# Fitting a nanobody around a tryptophan

A tryptophan on a helix is the most distinctive residue at this site on a DUF7662 domain-containing protein from Nonomuraea. An acidic loop follows it, and a helical stretch of glutamates and arginines lies nearby.

Target sequence: MVAREQYERLTRHLRDDGRDRIEMTFAEVAWVVGEDLPANAGRYNAWWATDPKHTHAVWLDVGYIARPNLTAQRVVFDRGTP

Starting nanobody (VHH): QVQLQESGGGLVQAGGSLRLTCALSERSSSILALGWFRQPPGKEREFVASLFVSTGSTHYTDSVKGRFTISRDNAENTLYLQMNSLKTEDTAVYYCAALVSSGTSGSRETVYWGQGTQVTVSS

Predicted complex (target, then binder):
Amino acid sequence: MVAREQYERLTRHLRDDGRDRIEMTFAEVAWVVGEDLPANAGRYNAWWATDPKHTHAVWLDVGYIARPNLTAQRVVFDRGTP
Amino acid sequence: QVQLQESGGGLVQAGGSLRLTCALSERSSSILALGWFRQPPGKEREFVASLFVSTGSTHYTDSVKGRFTISRDNAENTLYLQMNSLKTEDTAVYYCAALVSSGTSGSRETVYWGQGTQVTVSS
Repeated sequence: MVAREQYERLTRHLRDDGRDRIEMTFAEVAWVVGEDLPANAGRYNAWWATDPKHTHAVWLDVGYIARPNLTAQRVVFDRGTP
Repeated sequence: QVQLQESGGGLVQAGGSLRLTCALSERSSSILALGWFRQPPGKEREFVASLFVSTGSTHYTDSVKGRFTISRDNAENTLYLQMNSLKTEDTAVYYCAALVSSGTSGSRETVYWGQGTQVTVSS
């Protein structure tokens, strides 16, 4: 999987945190990335899915899966979950 | 390098308002985003609001939506946080931050922080 340079900040953020469960608002994710998230991030669970074809899914590289809540505009990154 | 200096903090009663100001040492085309964070007593620093430079987009943590407004004045190189309807849980040291790209291939982003300004909201 090839991650975009700006999404590498999210990888470092998650790795440096180290907790098994990390909850962030979409606004917090955007700050860490350094740009607005694309509209699809706020509209579709699939944007957050466990799909190695998604270059933005850098959380997979550090062992997290993403569990979005589109109504609340928040995401939980869980580590160690299949 | 960007230097940031906050001001405008203080003691205010619940329901009151404060306007925080963050002076930046220079305007830089490599600034990607400006933001406000806060550290409540005994807690970790947490995100409050952000403003993305290229788009002007603003974002807020849920607990401050509708009460706080982030803005900037390009002519004065200044970032603001207008805080209305303050609650005791807003008590924290508030930090302004700048997310800066070094702008070259292989470069890393750096977050520059101010020294912080204390906001205390009493009941």

The structures and binding outcomes described here were all computed, not measured. Residues are numbered sequentially along each chain, without an antibody numbering scheme.

In the starting model, the binder's Ala33, Phe37, Ser50, Ala97 and Leu99 surrounded the target's Trp31. In the binding loop CDR2, Phe52 lay against target Ala30, Gly34, Glu35 and Asp36, while Thr55, Ser57 and His59 hydrogen-bonded to that aspartate. Each candidate was made from, and compared with, the parent sequence, meaning the best design so far. All replacements were in the binder.

## Candidate 1

With A33L, F52Y, G106R and R108I, the design ranked far lower than the parent sequence. No reliable complex was predicted. Leucine may have crowded target Trp31, or tyrosine's hydroxyl may have fitted poorly against the acidic loop, but neither effect can be separated from the two CDR3 replacements.

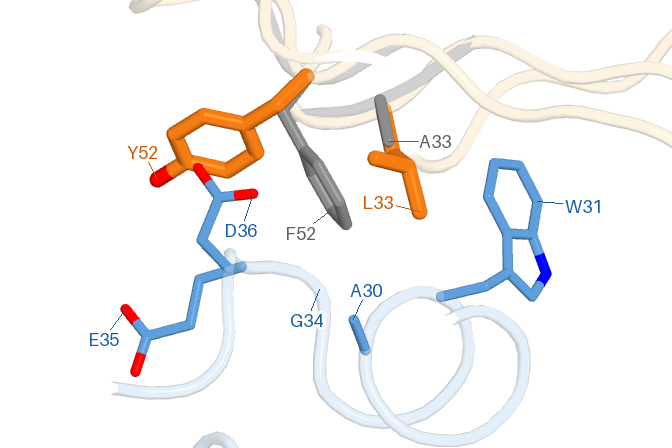
F52Y and A33L laid onto the earlier pose, with old side chains gray, new ones orange, and target Ala30, Trp31 and Gly34 to Asp36 blue. Dashes in these pictures mark polar contacts in a single prediction; the text counts only contacts that most of the models share.

## Candidate 2

L34F and F52Y together ranked far lower. Binder Leu34 had only grazed target Trp31, whereas Phe52 had covered the neighboring loop. Both grew larger, so crowding is plausible, though the model offered no dependable arrangement to inspect.

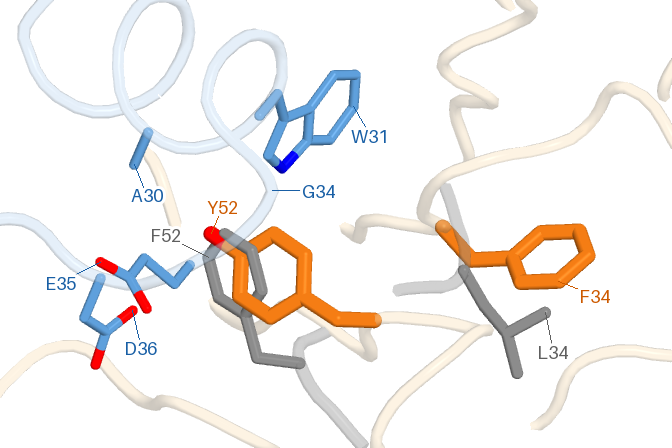
F52Y and L34F beside target Ala30, Trp31 and Gly34 to Asp36.

## Candidate 3

S57H left the ranking essentially unchanged and was not kept. Histidine preserved this CDR2 position's hydrogen bond to target Asp36 and added packing, suggesting room for a larger polar group. Elsewhere, binder Glu109 lost contact with target Arg9.

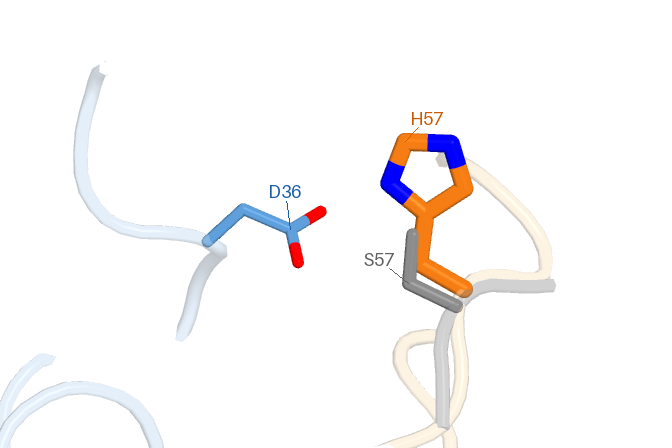
S57H beside target Asp36.

## Candidate 4

L99R, in CDR3, ranked higher and became the parent sequence. Leucine had simply rested against target Trp31. Arginine packed against both Trp31 and Val32 and hydrogen-bonded to the Trp31 backbone. Its hydrocarbon stem and polar tip apparently outweighed the nearby positive charge of target Arg9 and weaker contact between binder Ser50 and the tryptophan.

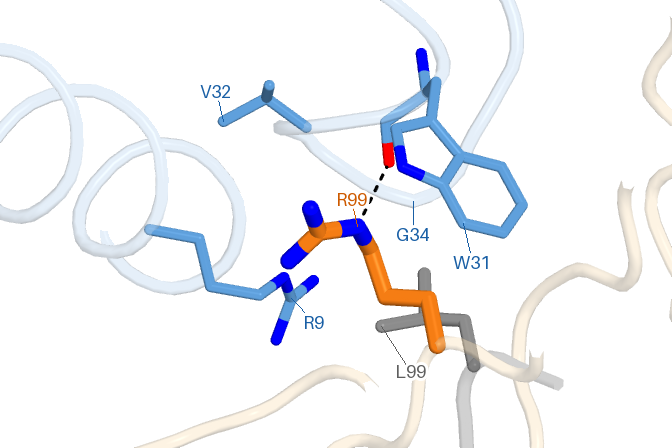
L99R with target Arg9, Trp31, Val32 and Gly34.

## Candidate 5

The combination of S57T, R99L, T104S and R108K ranked lower. Restoring leucine gave up the backbone hydrogen bond to target Trp31 and the contact with Val32, the likeliest cause. Binder Thr57 still bonded to target Asp36, while Ser104 and Lys108 made no lasting contact.

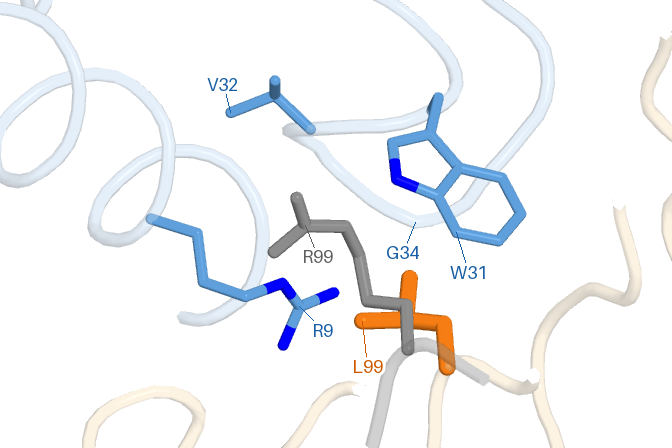
R99L with target Arg9, Trp31, Val32 and Gly34.

## Candidate 6

L34I, F52L, S101T and T110I ranked about level with the parent sequence, which stayed in place. The smaller Leu52 reached only Glu35 and Asp36 on the target. New salt bridges, from binder Arg108 to target Asp16 and binder Glu109 to target Arg12, may have compensated. Contacts at the other replaced positions hardly changed.

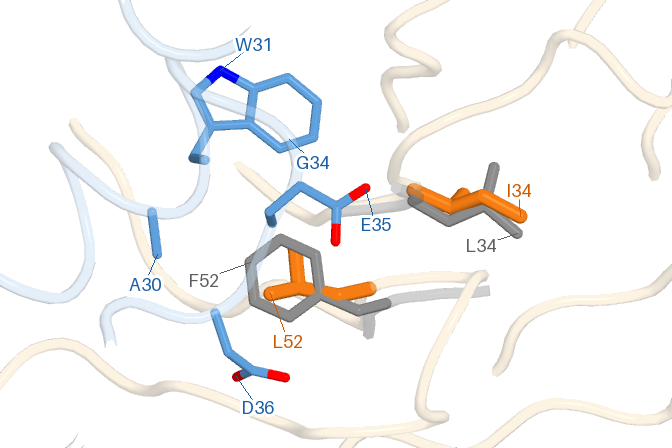
F52L and L34I near target Ala30, Trp31 and Gly34 to Asp36.

## Candidate 7

A candidate carrying L32M, F52L, A97S and A98S ranked lower. Binder residue 32 shifted from target Gly34 to Arg9, and Leu52 lost phenylalanine's contacts with target Trp31 and Gly34. The serines kept the alanines' contacts but put hydroxyls near the tryptophan. Either thinner packing or added polarity could have contributed.

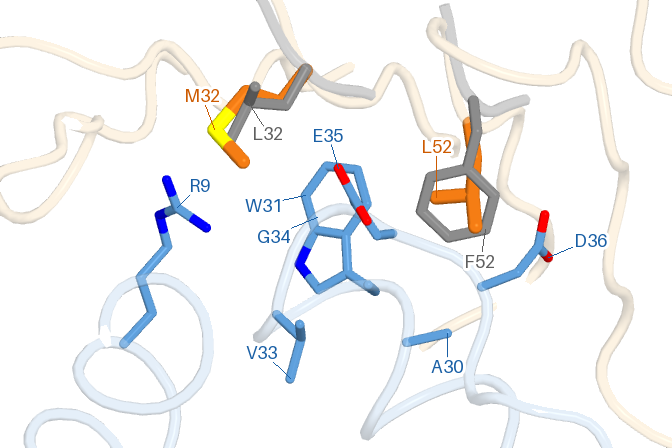
F52L and L32M with target residues including Arg9, Trp31, Gly34 and Asp36.

## Candidate 8

G35I ranked far lower. Binder Gly35 had just brushed target Trp31, and with isoleucine the nanobody could not be placed confidently. Glycine has no side chain, so a branched one probably took up space that the tryptophan or the surrounding binder residues needed.

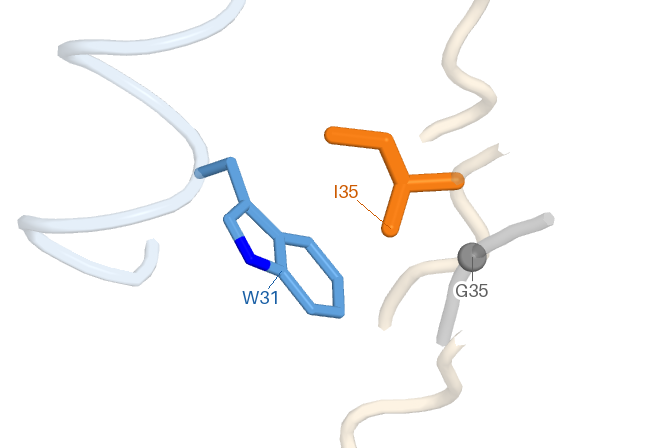
G35I beside target Trp31.

## Candidate 9

Together, A33T, S50Q, S57A and A98L ranked far lower, with no trustworthy pose. Three replacements enlarged residues around target Trp31, and the fourth removed the hydroxyl from a hydrogen-bond partner of target Asp36. Any of them might have been responsible.

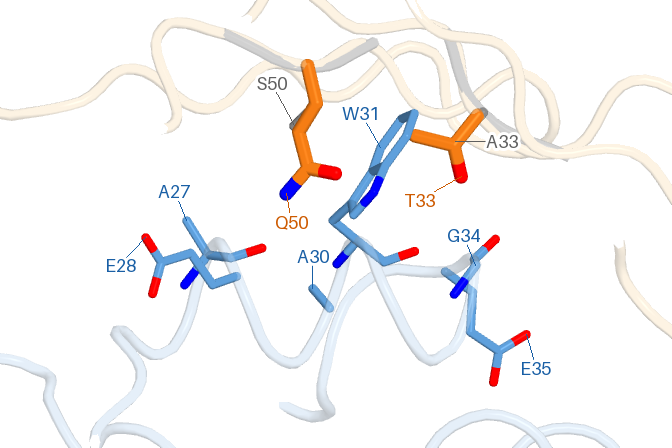
S50Q and A33T laid onto the earlier pose, near target Ala27, Glu28, Trp31 and Gly34.

## Candidate 10

The single replacement L32T ranked lower. This CDR1 leucine had leaned on target Gly34, whereas the shorter, more polar threonine made no consistent contact. Gains elsewhere, including a hydrogen bond from binder Arg99 to the target's Val32 backbone, apparently did not cover the loss.

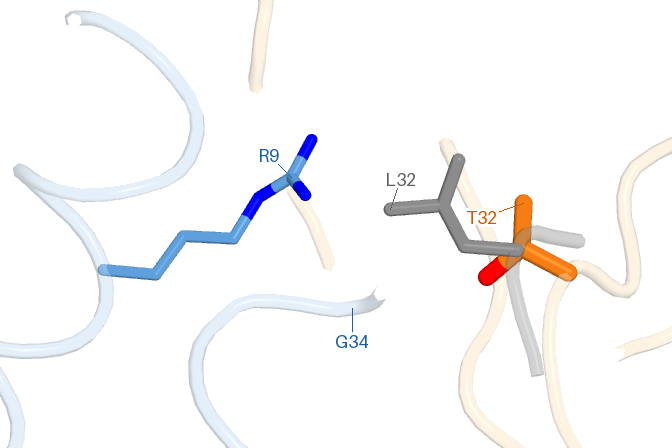
L32T with target Arg9 and Gly34.

## Candidate 11

With I31L, A33V, R99L and T110M, the nanobody ranked lower. Val33 retained contact with target Trp31 and reached Gly34, but Leu99 only skimmed the target and binder Phe52 slipped off the tryptophan. Binder positions 31 and 110 stayed out of steady contact. Losing arginine's backbone bond was again a plausible cause.

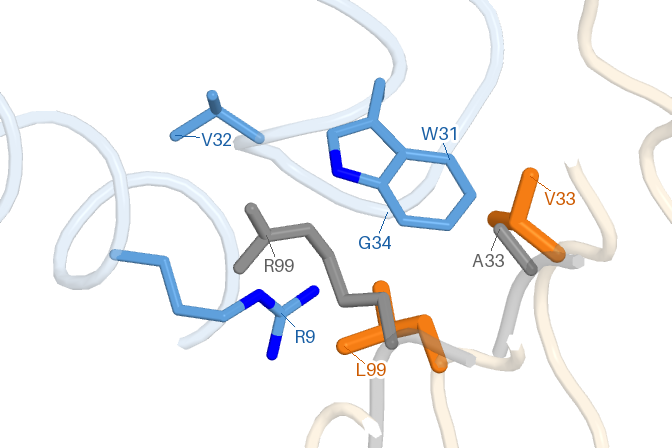
R99L and A33V with target Arg9, Trp31, Val32 and Gly34.

## Candidate 12

E109A and V111T ranked higher, and both were carried forward. Valine had scarcely reached target Trp31, while the similarly sized threonine packed against it and added a hydrogen bond. Ala109 settled against target Arg9, where glutamate had lacked steady contact.

Binder Arg99 also gained a bond to the target's Val32 backbone, and the backbone of binder Gly106 bonded to target Arg9. CDR3 seems to have seated better as a whole, though neither replacement was tested alone.

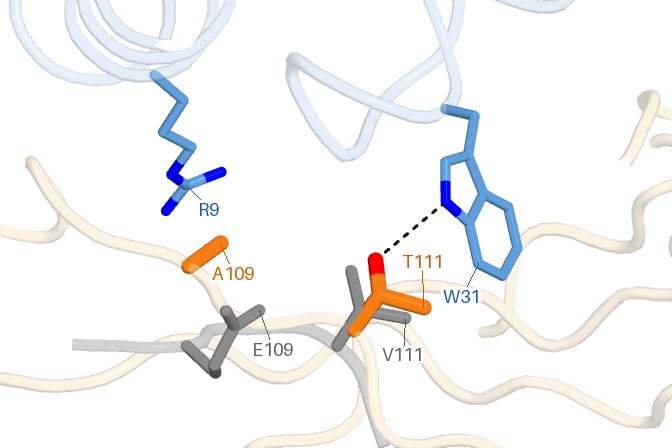
E109A and V111T with target Arg9 and Trp31, the old binder laid onto the new pose.

## Candidate 13

F52Y, R99F, G106D and A109K ranked far lower as a group, and no convincing complex emerged. Phenylalanine cannot supply arginine's side-chain hydrogen bonds, and lysine may have been repelled by target Arg9. Tyr52 once more accompanied a large drop, but it was never isolated.

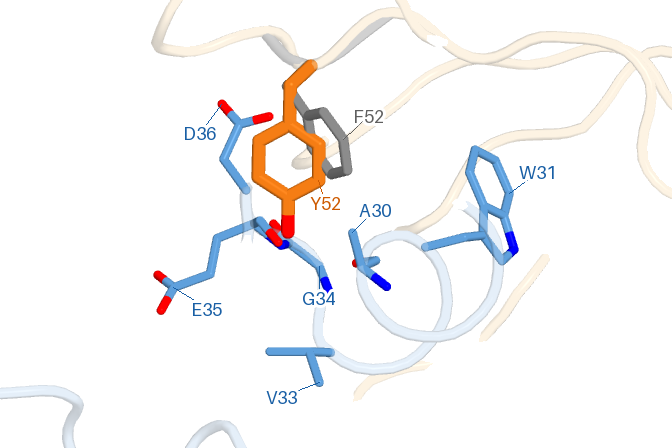
F52Y laid onto the earlier pose, with target Ala30, Trp31 and Val33 to Asp36.

## Candidate 14

The pair F52W and S107Q ranked far lower. Trp52 packed broadly and hydrogen-bonded to target Asp36, but binder Thr55 and Ser57 both lost their bonds to that residue, suggesting that the larger ring displaced them. Gln107 also made only glancing contacts where serine had rested against target Glu8.

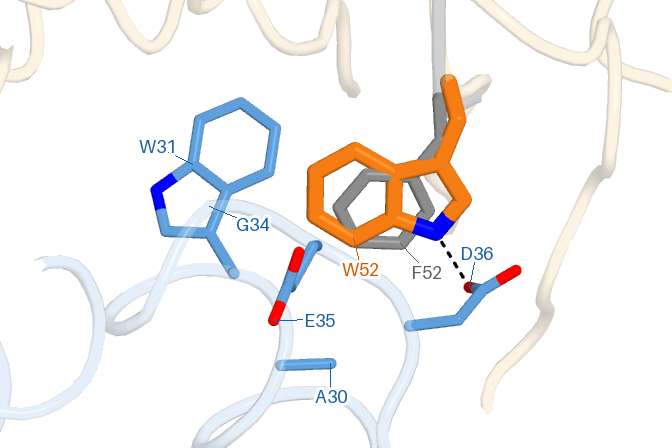
F52W with target Ala30, Trp31 and Gly34 to Asp36.

## Candidate 15

After L32D and T111M, the design ranked far lower and its placement was uncertain. Aspartate put a negative charge where leucine had met target Gly34, next to the loop's acidic residues. Methionine removed the hydroxyl from a hydrogen-bond partner of target Trp31. Both could have hurt.

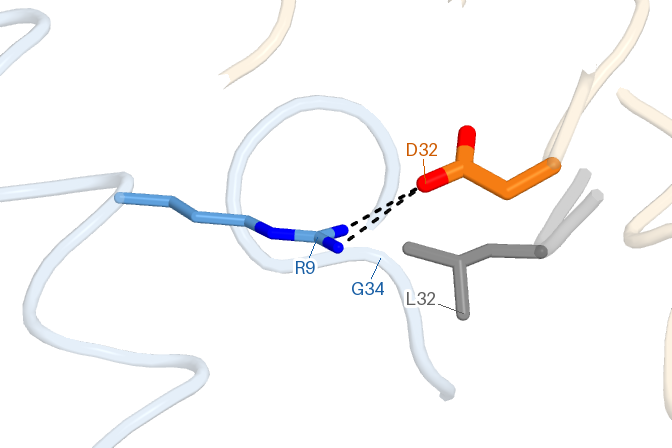
L32D with target Arg9 and Gly34.

## Candidate 16

S105N with R108Y ranked about the same, so the parent sequence was retained. Tyrosine exchanged a like-charge encounter with target Arg12 for a hydrogen bond, and binder Ser107 bonded to that arginine too. Asn105 remained at the fringe of target Glu5. The contacts do not explain the lack of improvement.

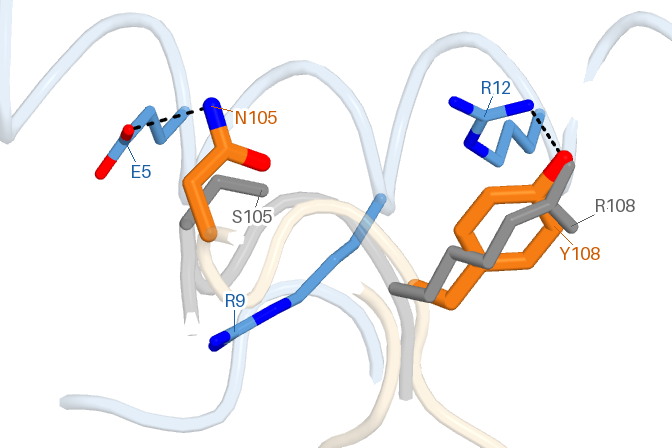
R108Y and S105N with target Glu5, Arg9 and Arg12.

## Candidate 17

The set S101R, G103S, G106R and S107R ranked higher and became the parent sequence. Arg107 extended serine's contact with target Glu8 into a salt bridge and also reached Glu5. Arg106 kept its backbone bond to target Arg9 and added packing against Glu5. Long, positive side chains plausibly suited these helical glutamates. Arg101 and Ser103 made little or no contact, though individual contributions were not separated.

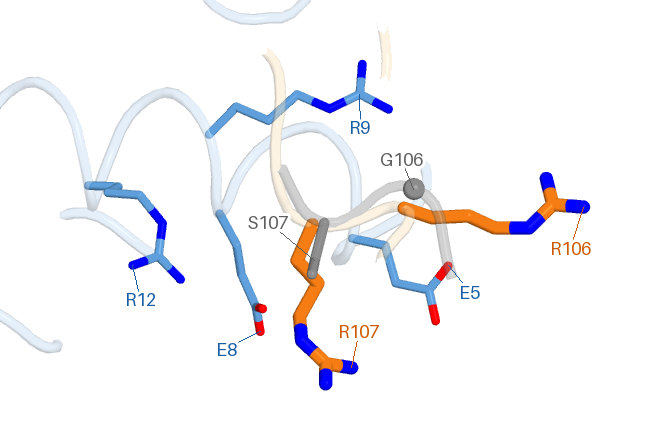
S107R and G106R with target Glu5, Glu8, Arg9 and Arg12.

## Candidate 18

With G35P, S50Y, R99I and R107V, the candidate ranked far lower and lacked a reliable pose. Proline and tyrosine added bulk near target Trp31, while isoleucine and valine could not reproduce the arginines' hydrogen bonds and salt bridge. Several causes may have combined.

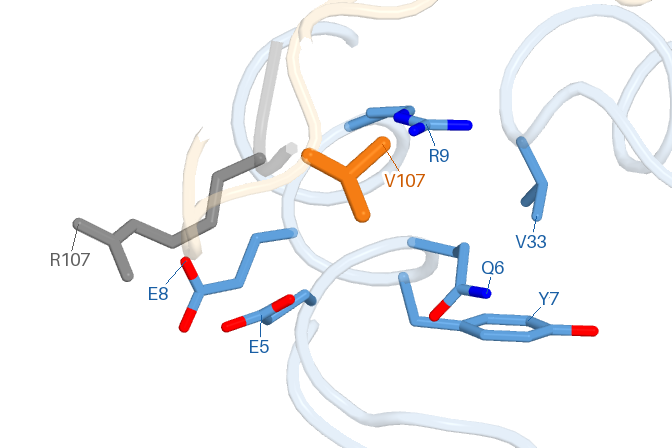
R107V laid onto the earlier pose, with target Glu5 through Arg9 and Val33.

## What this target wants from a binder

Candidate 17 was the best design overall, ranking far higher than the start with a confidently predicted interface. It carried L99R, S101R, G103S, G106R, S107R, E109A and V111T, all in CDR3.

Final sequence: QVQLQESGGGLVQAGGSLRLTCALSERSSSILALGWFRQPPGKEREFVASLFVSTGSTHYTDSVKGRFTISRDNAENTLYLQMNSLKTEDTAVYYCAARVRSSTSRRRATTYWGQGTQVTVSS

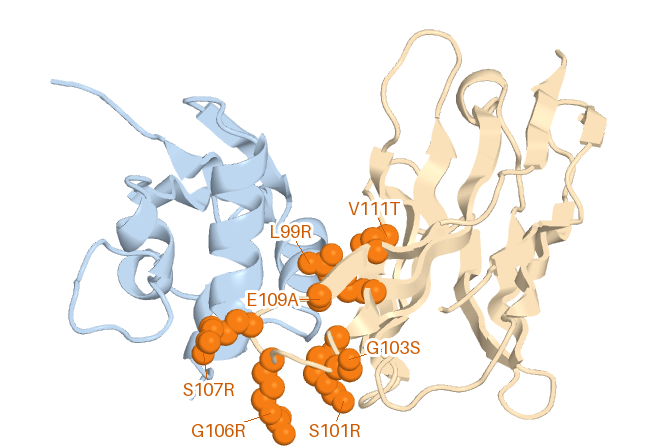
The final complex, with the target pale blue, the binder pale orange and side chains that differ from the start as orange spheres.

The predictions favor a close-fitting pocket for target Trp31, built from the binder's small Ala33, Gly35, Ser50 and Ala97 and its framework Phe37. Arg99 and Thr111 complete it with side chains that both pack and hydrogen-bond. Nearby, binder Phe47 covers target Ala27 and Glu28.

At the acidic loop, they favor hydrophobic Leu32 and Phe52 on the binder, with polar residues at 55, 57 and 59 bonding to target Asp36. Across the charged helix, they favor arginines at binder positions 106 and 107 facing target Glu5 and Glu8, and a small residue at 109 against target Arg9, although that evidence came from grouped replacements.

The clearest things to avoid are bulk at binder position 35, a short polar residue at 32 and the loss of Arg99. With less certainty, the predictions also disfavor rings larger than phenylalanine at 52 and further crowding of the tryptophan's pocket.